# Designing a minibinder for a 2Fe-2S ferredoxin

How can a small protein grip a surface made mostly of loops, where acidic side chains, hydrophobic side chains and exposed backbone lie side by side? Each group needs a different partner, and burying a polar one without a partner costs energy. This was the problem posed by a site on a 2Fe-2S ferredoxin from Flavobacteriaceae.

Target sequence: MIVNVIDLDNKIHALKYKRLEYPSLMELITNSYYSEIGECKGKGLCGTCIVEVIKGFEKQPISTQEKHTLKVHNATTKNRLACQIILDHKTNGAVFKEII

Starting minibinder, 93 residues: SPAAEEALKNRMLREARAAAKQGKTIFEVTLSKKEMEELGLGPGGPLQDPEAREAFRRRLRDRLYREQPMPPKIAIDPETSRIIARFNPAFLQ

Every structure and outcome here was computed, so each is a prediction about binding with no measurement behind it.

In the starting model, helix 3 of the binder faced the target's Tyr34, Glu36 and Glu39. Strands 2 and 3 gathered around the target's last residue, Ile100, while binder loops reached target Leu45, Cys46, Val72 and His73. Each design was compared with the parent sequence, meaning the best one up to that point.

## 1. R61E

R61E ranked lower than the starting sequence. Arg61, on binder helix 3, had hydrogen-bonded to target Tyr34, rested against Glu36 and formed a salt bridge with Glu39. The variant could not be placed reliably, but a negative charge beside these glutamates probably replaced attraction with repulsion.

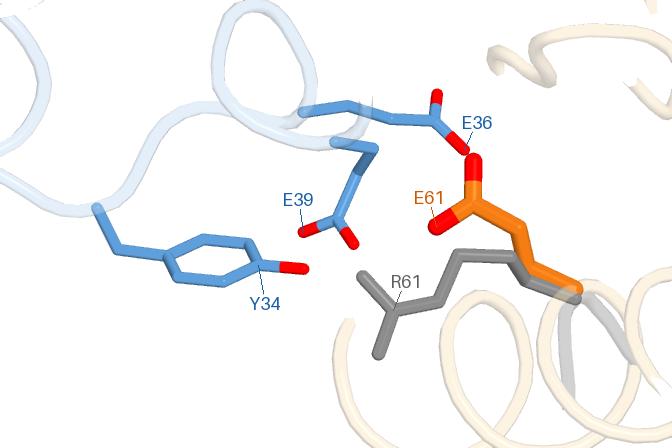
R61E overlaid on the parent pose, with the old side chain gray, the new one orange and target Tyr34, Glu36 and Glu39 blue. Only one of the repeated predictions is pictured each time, with dashes for its possible hydrogen bonds; some don't hold up in repeat predictions, and the text doesn't count them.

## 2. A75S

A75S came out behind in the prediction. On binder strand 2, Ala75 had rested against target Ile100. A short hydroxyl side chain may have found no partner beside that isoleucine, although the modelled complex was too uncertain to show this.

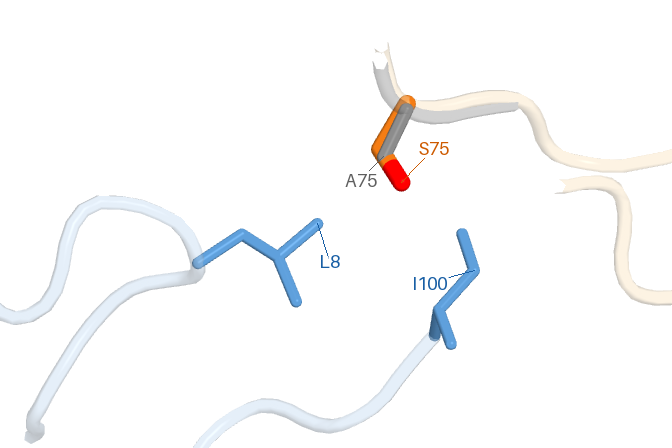
A75S overlaid on the parent pose near target Leu8 and Ile100.

## 3. F87M+F91I

With F87M+F91I, the design ranked lower. Both were binder loop positions: Phe87 had only grazed target His73, whereas Phe91 had covered Leu45 and Cys46. Losing the ring over that hydrophobic patch was a plausible cause, but no dependable pose emerged, and the changes were not tested separately.

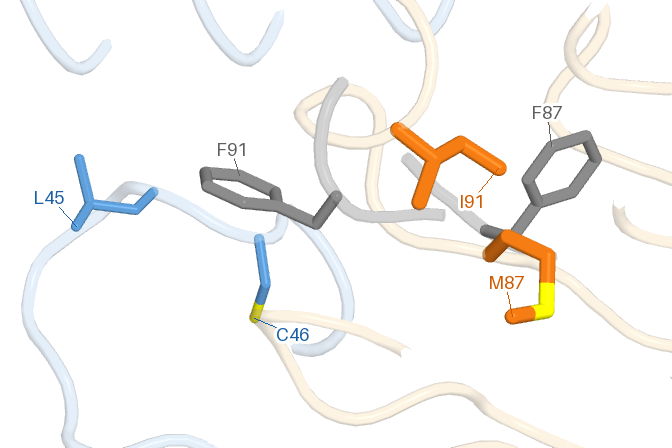
F87M+F91I overlaid on the parent pose near target Leu45 and Cys46.

## 4. R61W+P72E

R61W+P72E fell behind the parent sequence, and its placement was uncertain. Tryptophan could not replace binder Arg61's salt bridge with target Glu39. The binder's loop residue Pro72 had made no consistent contact, but glutamate there added negative charge near an acidic surface. Either change could have hurt.

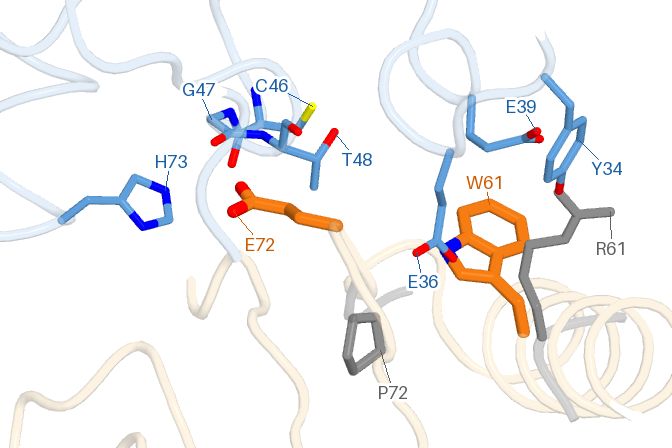
R61W+P72E overlaid on the parent pose, with target residues including Tyr34, Glu36, Glu39 and Thr48.

## 5. R57M

R57M ranked lower. In this parent sequence, Arg57 on binder helix 3 lay against target Glu36 and formed a salt bridge with it. Neutral methionine could not keep that pairing, which may have mattered in this background. Its own contacts remained unresolved.

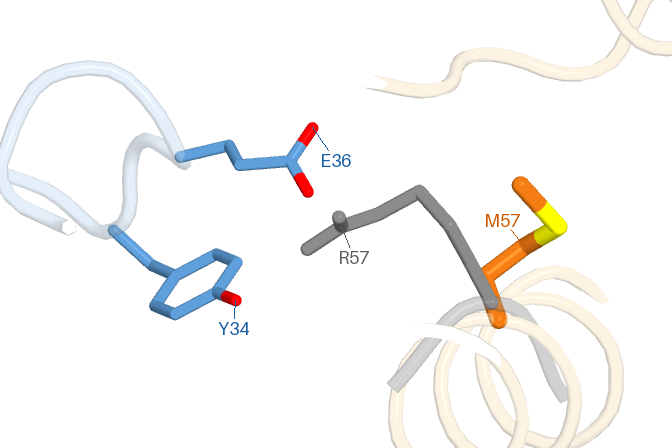
R57M overlaid on the parent pose near target Tyr34 and Glu36.

## 6. F87Y

F87Y came out ahead and was carried forward. The binder's new loop tyrosine only brushed target His73, just as phenylalanine had. Elsewhere, binder Tyr65 gained contact with target Glu39. Nothing at position 87 itself explained the gain, so the effect may have been indirect.

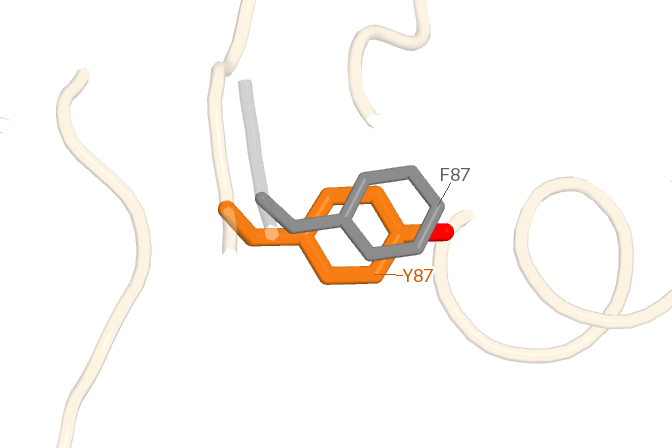
F87Y, with no target residue near enough to be drawn.

## 7. N88D

N88D ranked below the new parent sequence. Binder loop residue Asn88 had hydrogen-bonded to the backbone of target Leu45 and touched Cys46. Aspartate has a similar shape but cannot donate a hydrogen bond from its side chain. That was a likely explanation, though no trustworthy pose supported it.

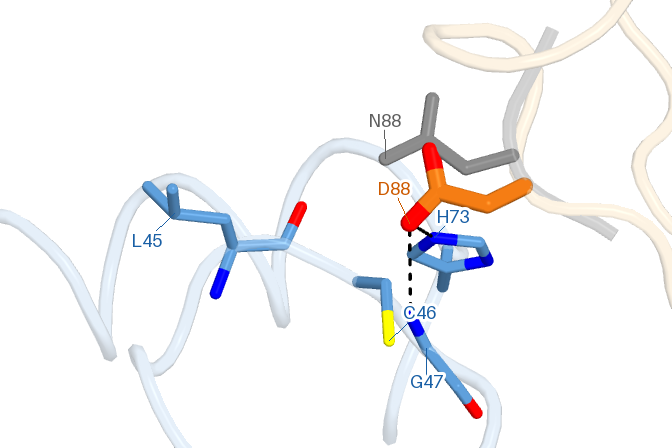
N88D beside target Leu45, Cys46, Gly47 and His73.

## 8. I74G

I74G came out far behind, with no reliable placement. Ile74, on binder strand 2, had hydrogen-bonded to target Glu36 through its backbone. Glycine keeps those atoms, but it is flexible and a poor strand former, so it may have loosened the strand that presented them.

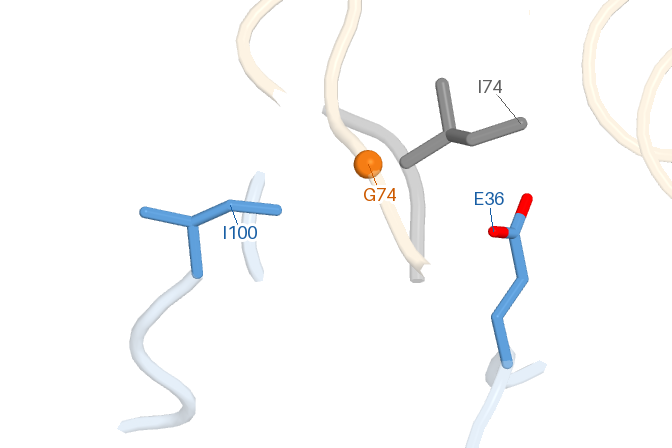
I74G overlaid on the parent pose near target Glu36 and Ile100.

## 9. N88H+F91H

The prediction ranked N88H+F91H far lower. Binder Asn88 and Phe91 had together held target Leu45 and Cys46 through backbone hydrogen bonding and hydrophobic contact. Histidine, bulkier than asparagine and more polar than phenylalanine, may have suited neither role. The new contacts could not be established.

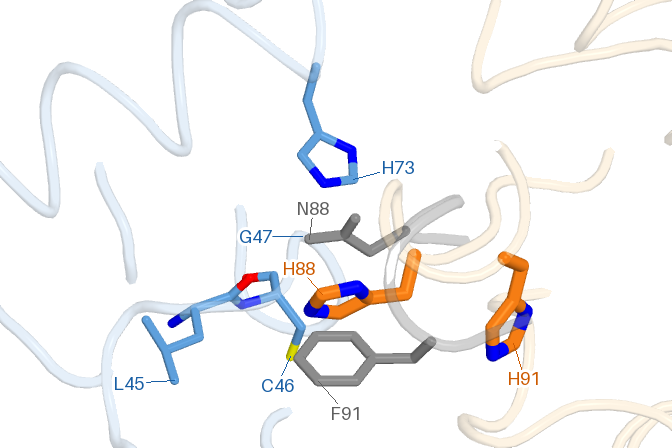
N88H+F91H beside target Leu45, Cys46, Gly47 and His73.

## 10. P72I

P72I ranked higher and joined the parent sequence. Like proline, isoleucine in this binder loop only skimmed target Glu36, though it also brushed Thr48. More happened elsewhere: binder Pro71 settled against target Glu39 and Cys46, and binder Thr25 hydrogen-bonded to target His73, while binder Tyr65 and Phe91 lost their contacts. Removing a rigid proline perhaps let the loop seat itself differently.

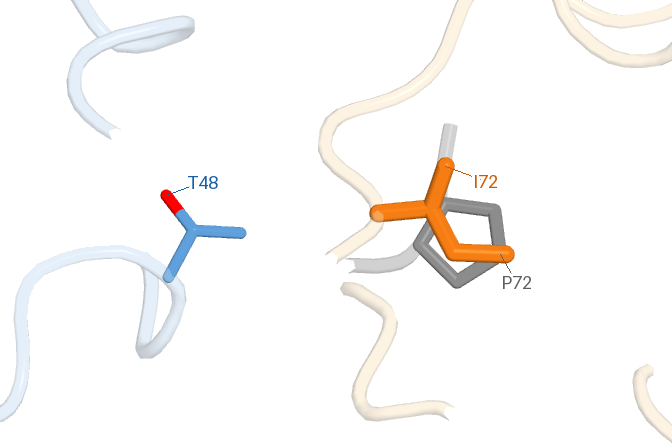
P72I beside target Thr48.

## 11. E54Q+R57M

E54Q+R57M came out ahead, and both helix 3 changes were kept. Binder Gln54 lay against target Tyr34, as glutamate had. Binder Arg57 had by now paired with target Asp9, and methionine gave up that salt bridge, only grazing Tyr34 and Glu36.

Binder Phe91 regained target Leu45 and Cys46, and binder Lys73 exchanged contact with target Leu8 for Glu36. Binder Arg53 lost its bridge to target Asp9, and Arg58 eased off target Tyr34. Since R57M alone had ranked lower earlier, its effect apparently depended on context, whether the intervening changes or the removal of a nearby negative charge by E54Q.

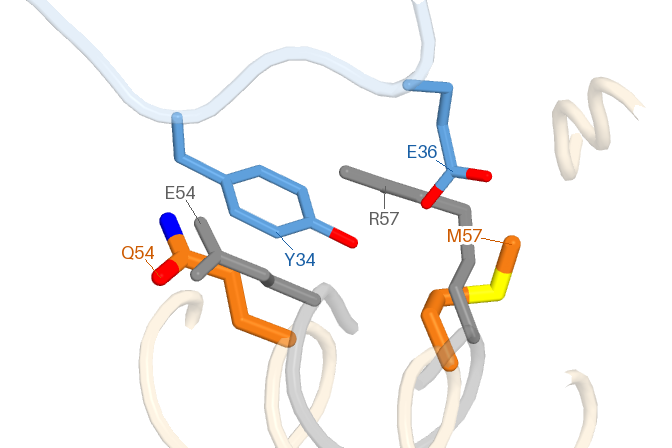
E54Q+R57M near target Tyr34 and Glu36, with the old binder overlaid on the new pose.

## 12. A75I+R86S

A75I+R86S ranked far lower and yielded no credible pose. Binder Ala75 had made only glancing contact with target Leu8 and Ile100. Arg86, on binder strand 3, had lain against target Ile50, His73 and Ile100, hydrogen-bonding to His73 and the Ile100 backbone. Serine was probably too short for that role, although the bulkier Ile75 could also have contributed.

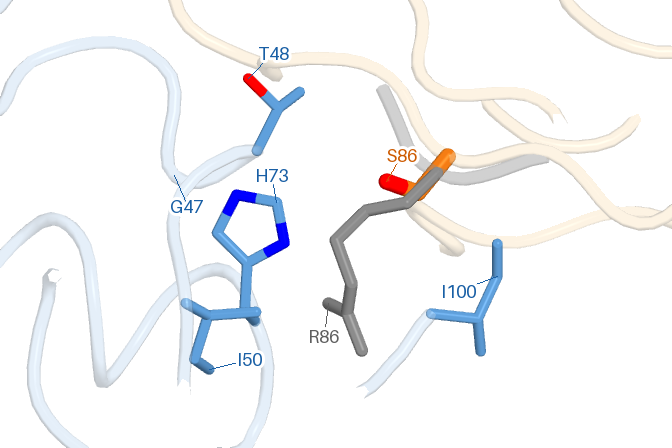
R86S overlaid on the parent pose near target Ile50, His73 and Ile100.

## 13. A75K+Y87F

A75K+Y87F moved ahead in the prediction and became the parent sequence. Where alanine had scarcely reached the target, binder Lys75 lay along target Leu8 and hydrogen-bonded to its backbone. Binder position 87 returned to phenylalanine with the same faint contacts to target Thr48 and His73. Lysine, with a reach that serine had lacked, seemed the likelier contributor, but it was not tested alone.

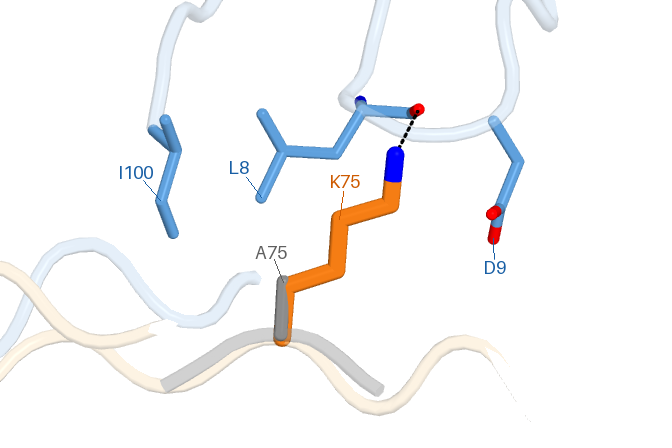
A75K beside target Leu8, Asp9 and Ile100.

## 14. R86N

R86N dropped far behind. Binder Asn86 still hydrogen-bonded to target His73 and touched Ile100, but lost arginine's packing against Ile50 and His73 and its bond to the Ile100 backbone. New contacts from binder Lys73 and Asn88 did not compensate. This single change suggested that the position needed arginine's length and charged tip.

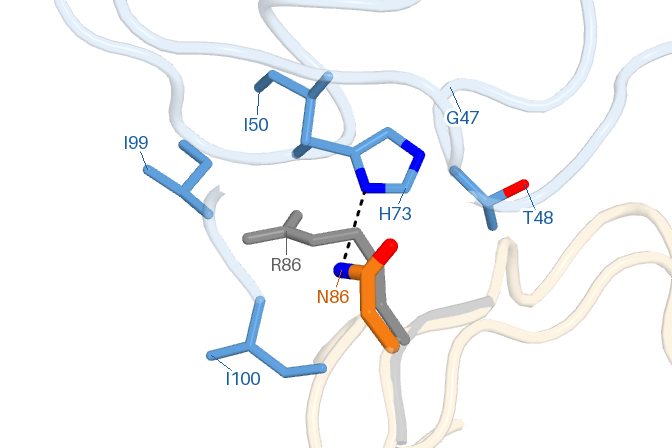
R86N among target residues including Ile50, His73 and Ile100.

## 15. Q54N

Q54N ranked about level with the parent sequence and was not kept. Either amide on binder helix 3 rested against target Tyr34, so this contact seemed to tolerate a shorter side chain.

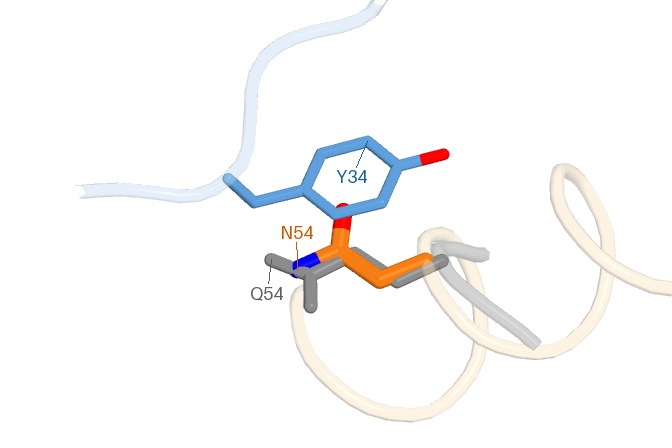
Q54N beside target Tyr34.

## 16. K73R+N88D

K73R+N88D came out behind. On binder strand 2, Lys73 had hydrogen-bonded to the backbone of target Thr48, Ile50 and Ile99. Arginine lost the Thr48 bond, while gaining contact with target Ile37 and a salt bridge with Glu98. Binder Asp88 still touched target Cys46 but lost the Leu45 backbone bond, and binder Phe91 left that patch. N88D had already ranked lower alone, so arginine's share remained unclear.

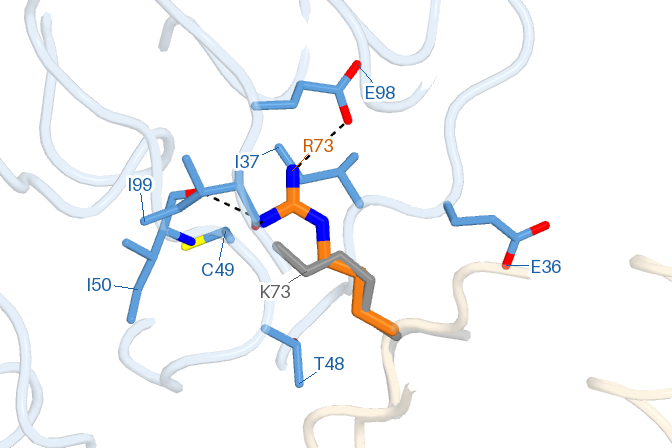
K73R among target residues including Thr48, Ile50, Glu98 and Ile99.

## 17. R86W+F87M

R86W+F87M ranked far lower and could not be positioned with confidence. Tryptophan's rigid ring probably could not reproduce binder Arg86's hydrogen bonding to target His73 and the Ile100 backbone. Binder Phe87 had hardly touched the target, though a cost from methionine could not be excluded.

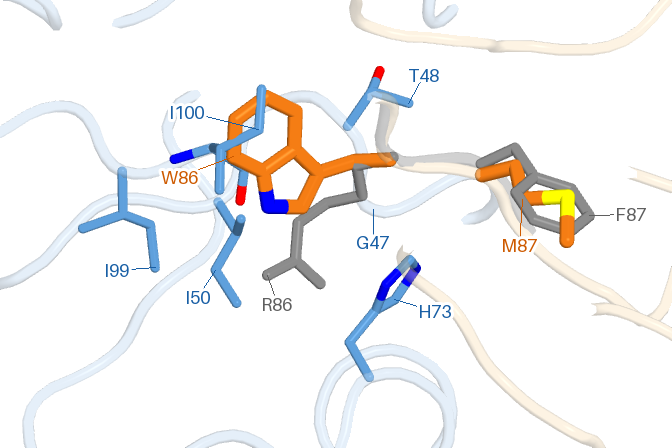
R86W+F87M overlaid on the parent pose near target Thr48, Ile50, His73 and Ile100.

## 18. R58V+F91Y

The prediction put R58V+F91Y behind. On binder helix 3, valine merely brushed target Tyr34, as arginine had. In the binder loop, Tyr91 kept target Cys46 but lost Leu45, and elsewhere binder Lys75 lost its bond to the target's Leu8 backbone. The added hydroxyl may have suited the hydrophobic patch poorly, but neither change was isolated.

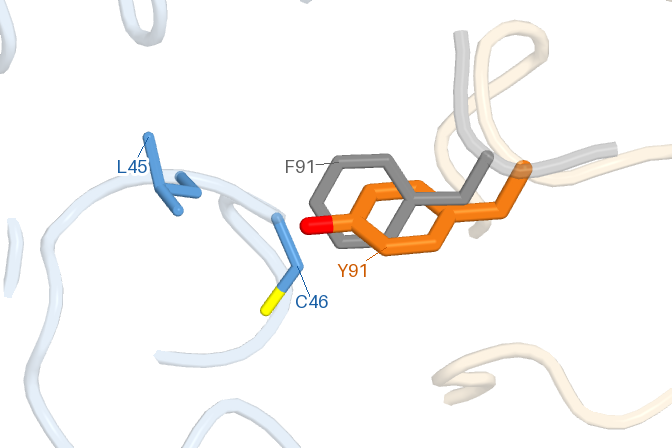
F91Y beside target Leu45 and Cys46.

## 19. K73H

K73H came out far behind. Binder His73 kept hydrogen bonds to the backbone of target Thr48 and Ile99 and added contact with Leu8 and Ile37, but lost the bond to Ile50. Binder Lys75 also lost its bond to target Leu8. A slender, charged lysine probably suited this cluster of backbone groups better than a shorter, mostly neutral ring, despite the variant's new contacts.

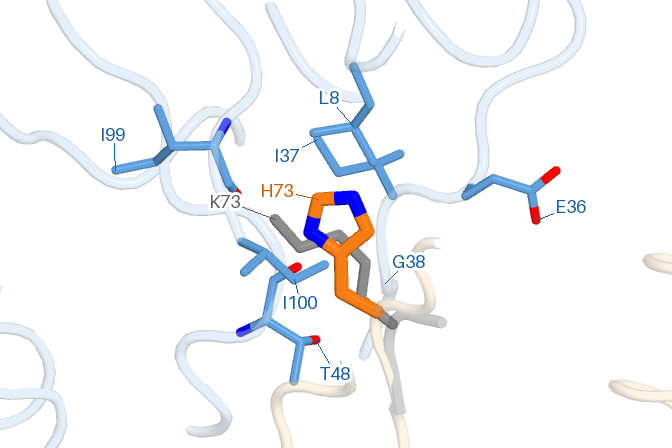
K73H among target residues including Leu8, Ile37, Thr48 and Ile99.

## What this target wants from a binder

Design 13 was the best overall and ranked far higher than the start, with a confidently predicted interface. It carried E54Q+R57M+P72I+A75K, with F87Y having been reversed.

Final sequence: SPAAEEALKNRMLREARAAAKQGKTIFEVTLSKKEMEELGLGPGGPLQDPEARQAFMRRLRDRLYREQPMPIKIKIDPETSRIIARFNPAFLQ

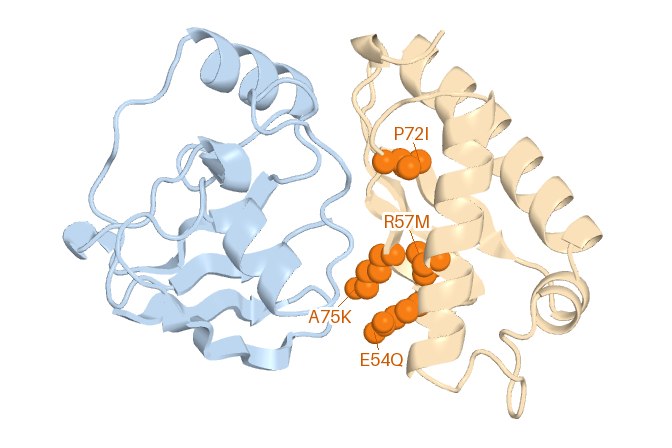
The final complex, with the target pale blue, the binder pale orange and side chains that differ from the start as orange spheres.

The predictions favored long, positively charged side chains on the binder's strands, able both to pack and to hydrogen-bond to target backbone. The clearest cases were Lys73, facing target Thr48, Ile50 and Ile99, and Arg86, spanning target Ile50, His73 and Ile100. Binder Lys75 extended this pattern to target Leu8.

Around that core, they favored a positive binder Arg61 by the target's glutamates, and a hydrogen-bond donor and a nonpolar ring, binder Asn88 and Phe91, at target Leu45 and Cys46. Isoleucine was preferred to proline at binder position 72, and either amide served at 54. Binder Thr25, Pro71 and Ile84 also made contacts but were never varied.

The predictions argued against shorter or aromatic replacements at binder position 86, histidine at 73, glycine at 74 and acids at 61 or 88. Extra contacts elsewhere did not rescue designs that lost backbone hydrogen bonds made by binder Lys73 or Arg86.